Mutating an antibody Fv against a small ubiquitin-related modifier

The target is a small ubiquitin-related modifier (SUMO) from flowering plants: MSGIPNSEQEETKPSTDQLVHINLKVKDQNQNEVFFRIKRNTQLKKLMTAYCDRQSVDPNTIVFLFDGRRLKETQTPEELDMEDGDEIDAMLHQTGGSTI

The starting Fv, numbered sequentially along each chain: VH: EVQLVESGAEVKKPGSSVKVSCKASGGSFGSHRTSWVRQAPGQGLEWMGGILIRLGTANYAQKFQGRVTITADRSTSTVYMELSGLRSEDTAVYYCARRDREISGGALGLWGRGTLVTVSS VL: QSVLTQPPSASGTPGQRVTISCSGSSSNWYLVNVYWYQQLPGTAPKLLIYRNNERPSGVPDRFSGSKSGTSASLAISGLRSEDEADYYCATDDFDSPNTVFGGGTKLTVL

Every structure described here, and every gain, loss or lack of change in binding, is a computational estimate rather than a measurement.

1. What does light V32P, in CDR-L1, do to the starting design? Predicted binding is reduced. Each candidate is compared with the reference, the best design so far, which for now is the starting Fv. Neither version can be placed reliably on the target, so there are no contacts to explain the difference. Proline restricts the backbone and may suit this loop poorly, but that is only an inference. Light V32 stays.

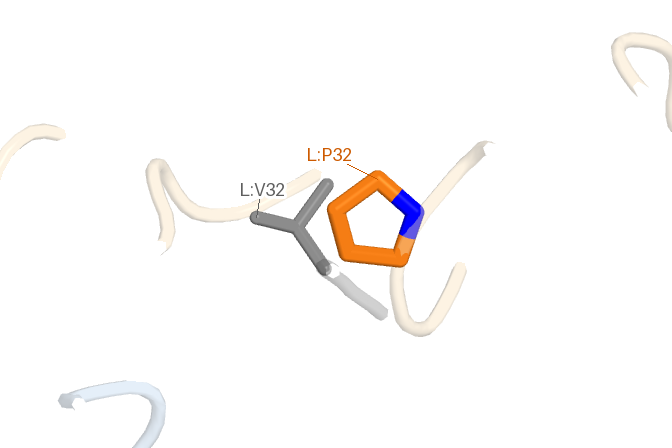
Light V32P, with no target residue near enough to draw; in the close-ups the old side chain is gray, the new one orange and target residues blue. Throughout, dashed lines are the polar contacts of just the one model drawn; the discussion ignores those that don't recur across predictions.

2. How does light Y35W, further along CDR-L1, compare with the reference? It is predicted to be deleterious. Tryptophan keeps the position aromatic, but adds bulk and gives up the tyrosine hydroxyl. The placement of the Fv is uncertain both before and after, so the model cannot show which difference matters. The starting design remains the reference.

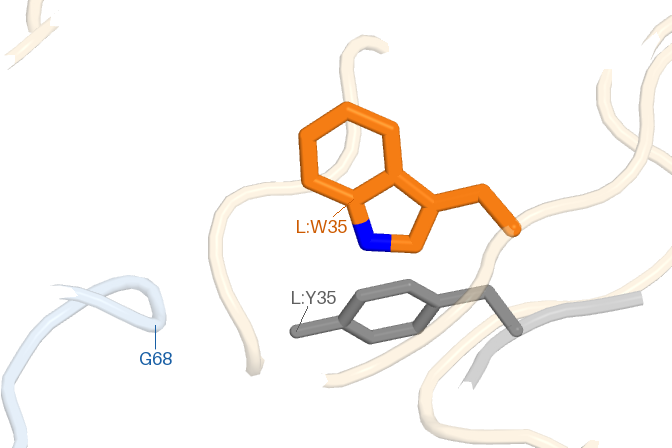
Light Y35W, shown with target G68.

3. What follows from light L31F, also in CDR-L1? Predicted affinity increases. With leucine the Fv has no dependable position on the target, whereas with phenylalanine it settles into one, and the new ring lies against target V63, M91 and H93. The first two are nonpolar strand residues, and H93 belongs to a nearby loop. A broad, rigid ring probably covers this patch better than a branched aliphatic side chain does. Light L31F is carried forward in the new reference.

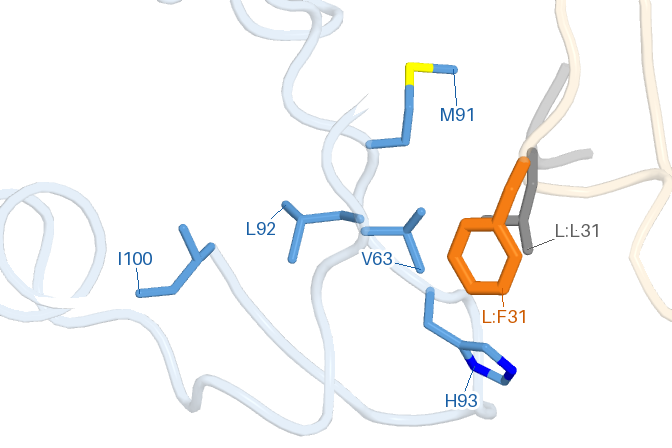
Light L31F, shown with target V63, M91, L92, H93 and I100.

4. What is the effect of heavy L55R + light F31G? The pair is predicted to weaken binding greatly, and the complex loses its defined arrangement. In the reference, heavy L55 in CDR-H2 rests against target D81, while light F31 covers target V63, M91 and H93. Arginine might seem a natural partner for an aspartate, but any such benefit cannot be seen alongside a glycine that removes the whole ring and loosens CDR-L1. Given candidate 3, the missing ring is a likely cause, although the two mutations are not separated. Neither is kept.

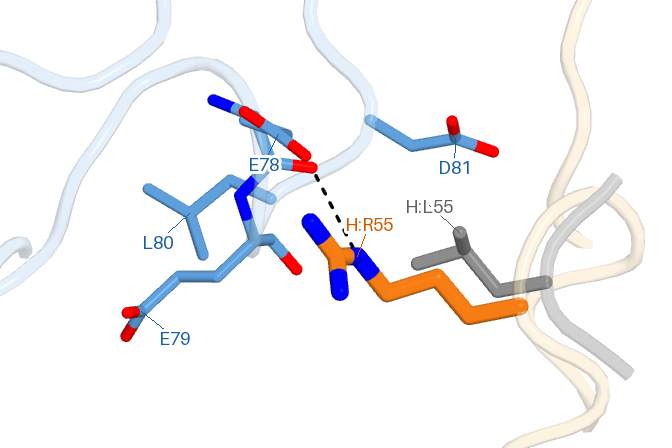
Heavy L55R, shown with target E78, E79, L80 and D81.

5. How does the Fv respond to heavy S104D + light P97S? Predicted binding is sharply reduced, and no reliable docking remains. Heavy S104 in CDR-H3 hydrogen bonds to target E87 in the reference, so aspartate would put a negative charge beside another. Light P97 in CDR-L3 lies against target R69 and hydrogen bonds to it through its backbone. Serine has the same backbone carbonyl, but may hold it less firmly in place. Either mutation could account for the loss, and both are dropped.

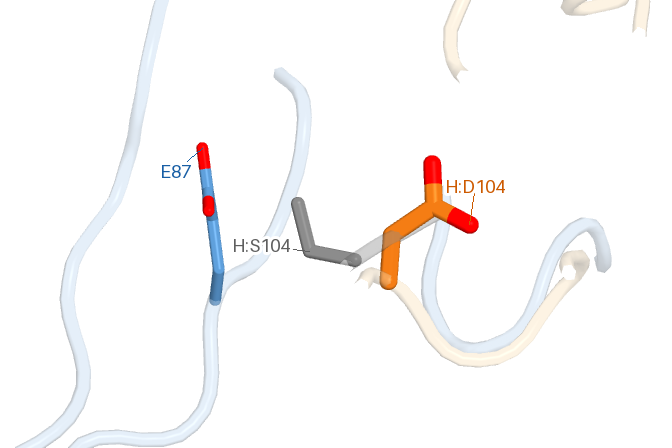
Heavy S104D, shown with target E87.

6. What happens with light N33P in CDR-L1? It is strongly disfavored by the calculation. The asparagine of the reference hydrogen bonds to target D89, on a strand, while the candidate cannot be positioned with any certainty. Proline has no group to donate that bond, and it also constrains the backbone close to light F31. The cost could therefore come from the missing contact, from a reshaped loop, or from both. The reference stands.

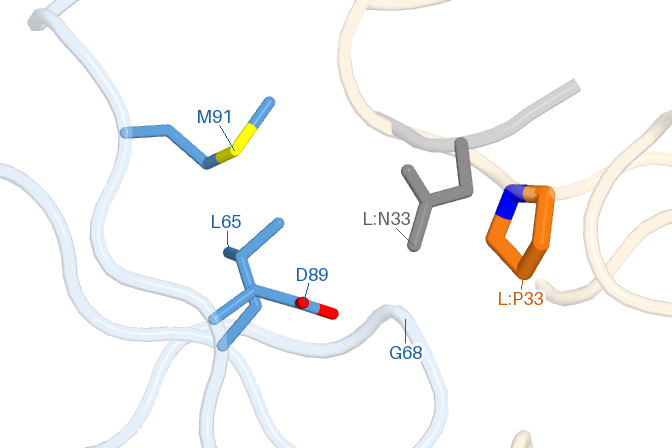
Light N33P, shown with target L65, G68, D89 and M91.

7. Where does light D93S, in CDR-L3, leave the design? Predicted affinity decreases, and the placement of the Fv becomes uncertain. Light D93 only grazes target R69 in the reference, so direct contacts do little to explain the result. The aspartate may attract the arginine from a distance or help to shape its own loop, and serine may do either job less well. Light D93 is retained.

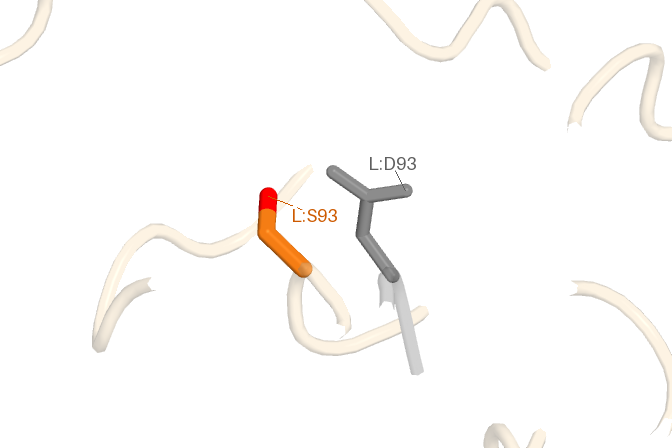
Light D93S, with no target residue near enough to draw.

8. What comes of light D93W + light N98Y? Together they are predicted to be highly deleterious, leaving no well-defined complex. Both original CDR-L3 residues make only glancing contact with target R69. Aromatic rings can stack against arginine, but two large ones replacing small polar side chains may instead crowd or distort the loop. That is conjecture, since the contacts say little and neither mutation is tested alone. The reference keeps both original residues.

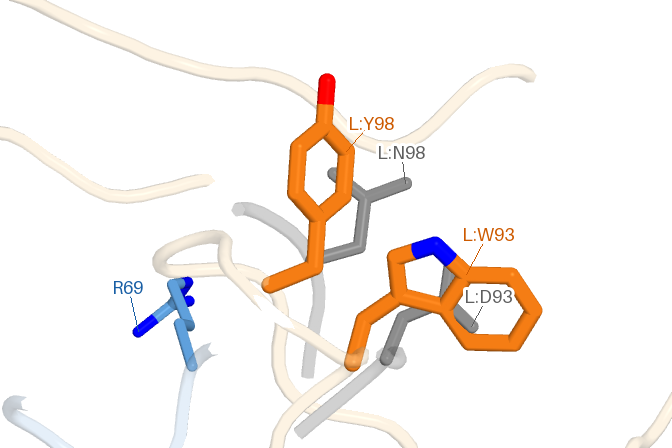
Light D93W + light N98Y, laid onto the pose of the reference and shown with target R69.

9. How does light F31M + light N98S fare? The combination is predicted to weaken binding, and the model no longer settles on a position for the Fv. Methionine is nonpolar, but it is flexible and lacks the flat face that light F31 presents to target V63, M91 and H93. Serine shortens a side chain that merely brushes target R69. Losing the ring is the more plausible explanation, though light N98S may contribute. Neither mutation is adopted.

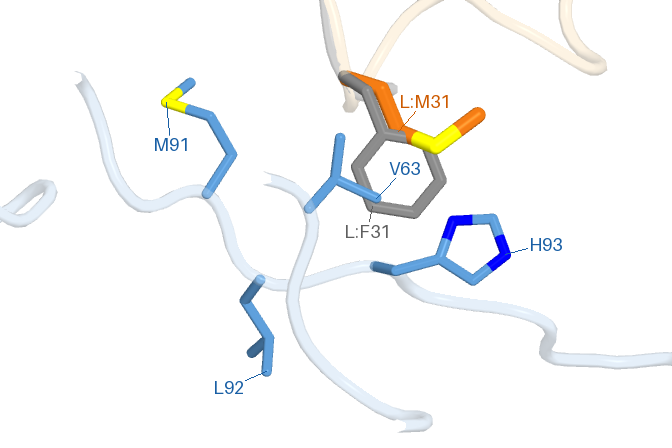
Light F31M, shown with target V63, M91, L92 and H93.

10. What is the result of light F31L + light Y35D? Predicted affinity falls steeply, and the docking is again unreliable. Leucine undoes the mutation of candidate 3, which already shows that it serves less well than phenylalanine beside target V63, M91 and H93. Light Y35 has only marginal contact with target G68, but aspartate would remove its ring and bring negative charge toward a surface rich in acidic residues. How much that adds to the loss is unclear. The reference is unchanged.

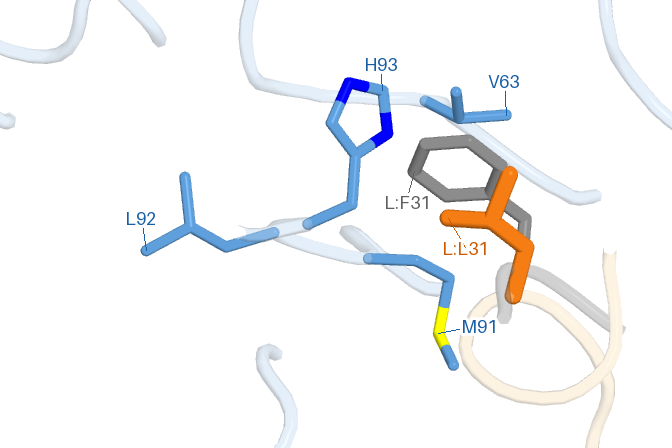
Light F31L, shown with target V63, M91, L92 and H93.

11. What does the calculation make of light R51Y in CDR-L2? Predicted binding is greatly reduced. In the reference, light R51 forms salt bridges with target E87 and D89, while also lying close to the positive charge of target K27. Tyrosine would relieve that repulsion but cannot form the salt bridges, and the candidate has no trustworthy placement. Attraction to the acidic strand residues appears to outweigh the nearby like charge, so light R51 stays.

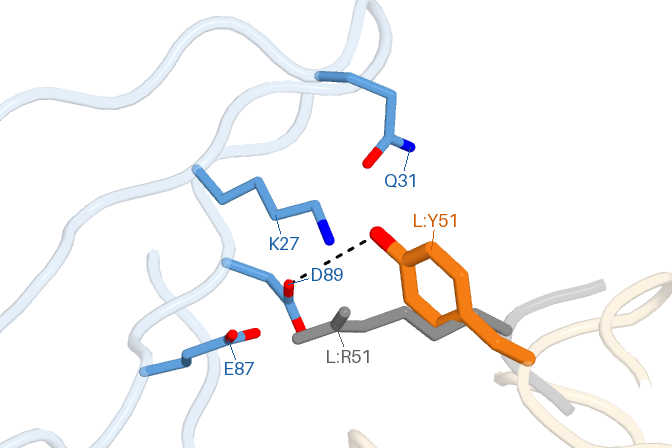
Light R51Y, shown with target K27, Q31, E87 and D89.

12. How does light Y30K, in CDR-L1, affect the design? It is heavily disfavored by the calculation. The tyrosine lies along target L92, H93 and Q94 and hydrogen bonds to the backbone of Q94, whereas with lysine the arrangement of the complex is unresolved. Lysine can donate hydrogen bonds too, but offers a thin, mobile, charged chain in place of a ring. This largely uncharged stretch of the target seems to prefer the aromatic surface. Light Y30 is kept.

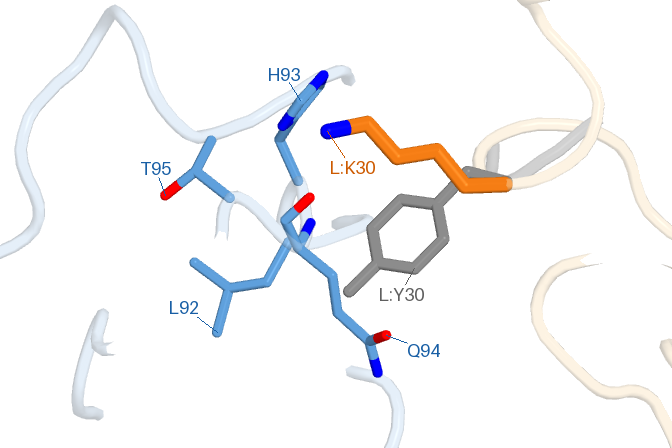
Light Y30K, laid onto the pose of the reference and shown with target L92, H93, Q94 and T95.

13. What changes with light D92N in CDR-L3? Predicted binding is greatly improved. The aspartate sits against target R69 and forms a salt bridge with it. Asparagine stays against R69, trades the salt bridge for a hydrogen bond, and adds a hydrogen bond to the backbone of target D67. Elsewhere, heavy R99 gains a salt bridge with target D86, and the backbone of heavy G106 gains a hydrogen bond to target D67. The likely lesson is that an amide can donate to a backbone carbonyl where a carboxylate cannot, and that removing a negative charge near D67 lets this target loop sit more comfortably. This candidate becomes the reference.

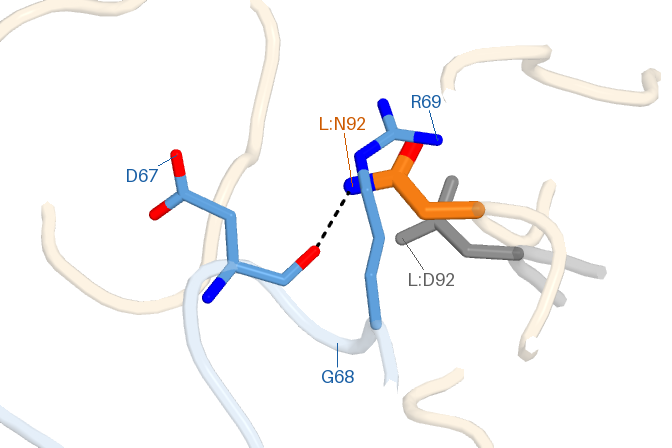
Light D92N, shown with target D67, G68 and R69.

14. What do heavy A107G + light N33F do together? They are predicted to be beneficial. Heavy position 107, in CDR-H3, makes no lasting target contact as either residue. Light N33 only skims target G68 and D89 in the current reference, while phenylalanine fits against both and reaches nonpolar L65 and M91. Around them, heavy R33 comes to rest against target R69, heavy R101 hydrogen bonds to the backbone of target D81, and light Y30 gains contact with target H93 while losing M91. The salt bridges from heavy R99 to target D86 and from light R51 to target E87 are lost. Wider coverage of the nonpolar patch is a plausible source of the gain, but glycine could also help CDR-H3 adjust, so neither mutation can take sole credit. Both enter the reference.

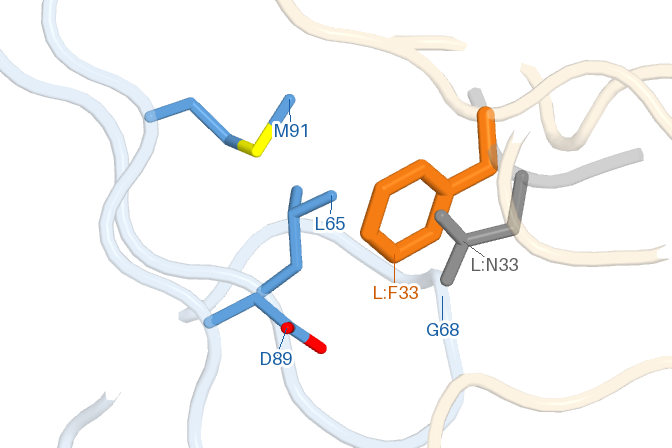
Light N33F, shown with target L65, G68, D89 and M91.

15. What difference does heavy R33N make in CDR-H1? Predicted binding is essentially unchanged. Heavy R33 lies against target R69, which provides contact but brings like charges together. Asparagine removes the repulsion and only lightly touches target D67 and R69. Heavy R101 also loses its contact with target E83 and its hydrogen bond to the D81 backbone, and light Y30 loses a hydrogen bond to target Q29. Relief of the repulsion may roughly balance these losses. The reference keeps heavy R33.

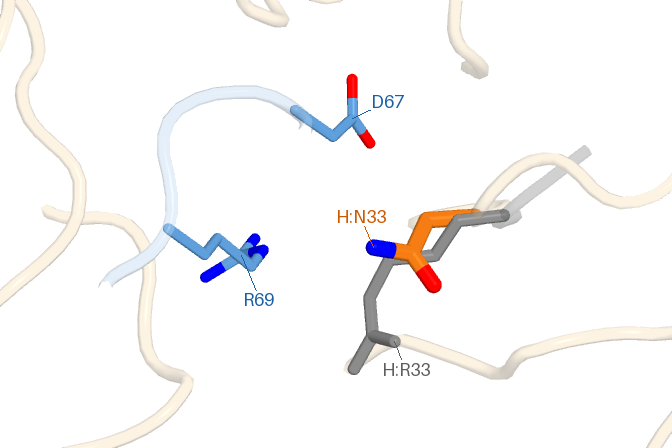
Heavy R33N, shown with target D67 and R69.

16. How does heavy H32R, also in CDR-H1, compare? It is predicted to be about neutral. Histidine has no persistent contact with the target, whereas arginine forms salt bridges with target E83 and D86. However, heavy R101 loses its hydrogen bond to the backbone of target D81, and light Y30 loses one to the backbone of target L92. Heavy R101 already pairs with E83 and D86 in the reference, so another arginine may compete for the same partners. The mutation is not carried forward.

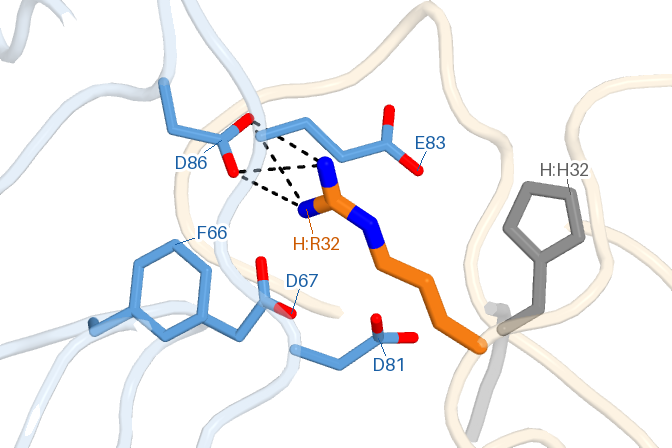
Heavy H32R, shown with target F66, D67, D81, E83 and D86.

The best design overall is candidate 14, which carries heavy A107G + light L31F + light N33F + light D92N. Its predicted binding is much stronger than that of the starting Fv, and its interface is modelled with confidence.

Its sequence is: VH: EVQLVESGAEVKKPGSSVKVSCKASGGSFGSHRTSWVRQAPGQGLEWMGGILIRLGTANYAQKFQGRVTITADRSTSTVYMELSGLRSEDTAVYYCARRDREISGGGLGLWGRGTLVTVSS VL: QSVLTQPPSASGTPGQRVTISCSGSSSNWYFVFVYWYQQLPGTAPKLLIYRNNERPSGVPDRFSGSKSGTSASLAISGLRSEDEADYYCATNDFDSPNTVFGGGTKLTVL

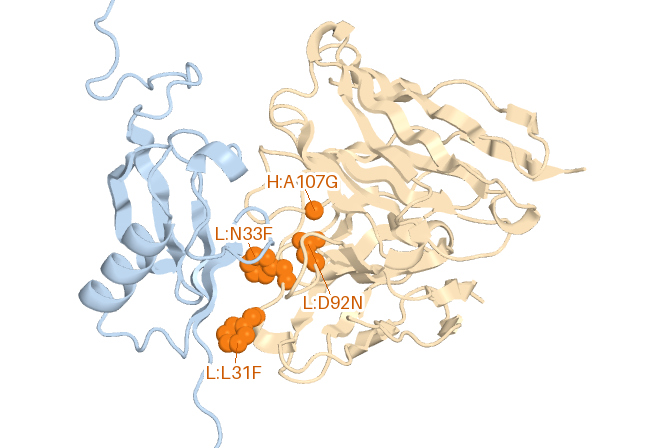
The whole final complex, with the target in pale blue, the Fv in pale orange and the side chains that differ from the start as orange spheres.

What, then, does this target want from a binder? The predictions favor aromatic side chains over the patch formed by target V63, L65, M91, L92 and H93, supplied here by light Y30, F31 and F33. Phenylalanine at light 31 is supported by a single mutation, while that at light 33 is tested only together with heavy A107G.

At the target loop from D67 to R70, the predictions favor a neutral amide at light 92, which in the final model hydrogen bonds to R69 and the backbone of G68. Light P97 and T99 also bond to R69, light F94 and D95 engage R70, and the backbones of heavy G105 and G106 meet G68 and D67. The target's acidic residues are matched by arginines and small polar groups: light R51 with D89, heavy R99 with D67, heavy R54 with D81 and E83, heavy R101 with E83 and D86, and heavy S104 with E87. Several of these pairings are seen in the model but never tested by mutation.

The calculations disfavor giving up the rings at light 30 and 31, replacing light R51 with tyrosine or light D93 with serine, and placing proline at light 32 or 33 or tryptophan at light 35. Candidates that add aspartate at heavy 104 or light 35, or bulky rings at light 93 and 98, are also disfavored, though only as pairs of mutations. Salt bridges alone are a poor guide to predicted binding here: light D92N gives one up and brings a large gain, while heavy H32R adds them to no clear effect.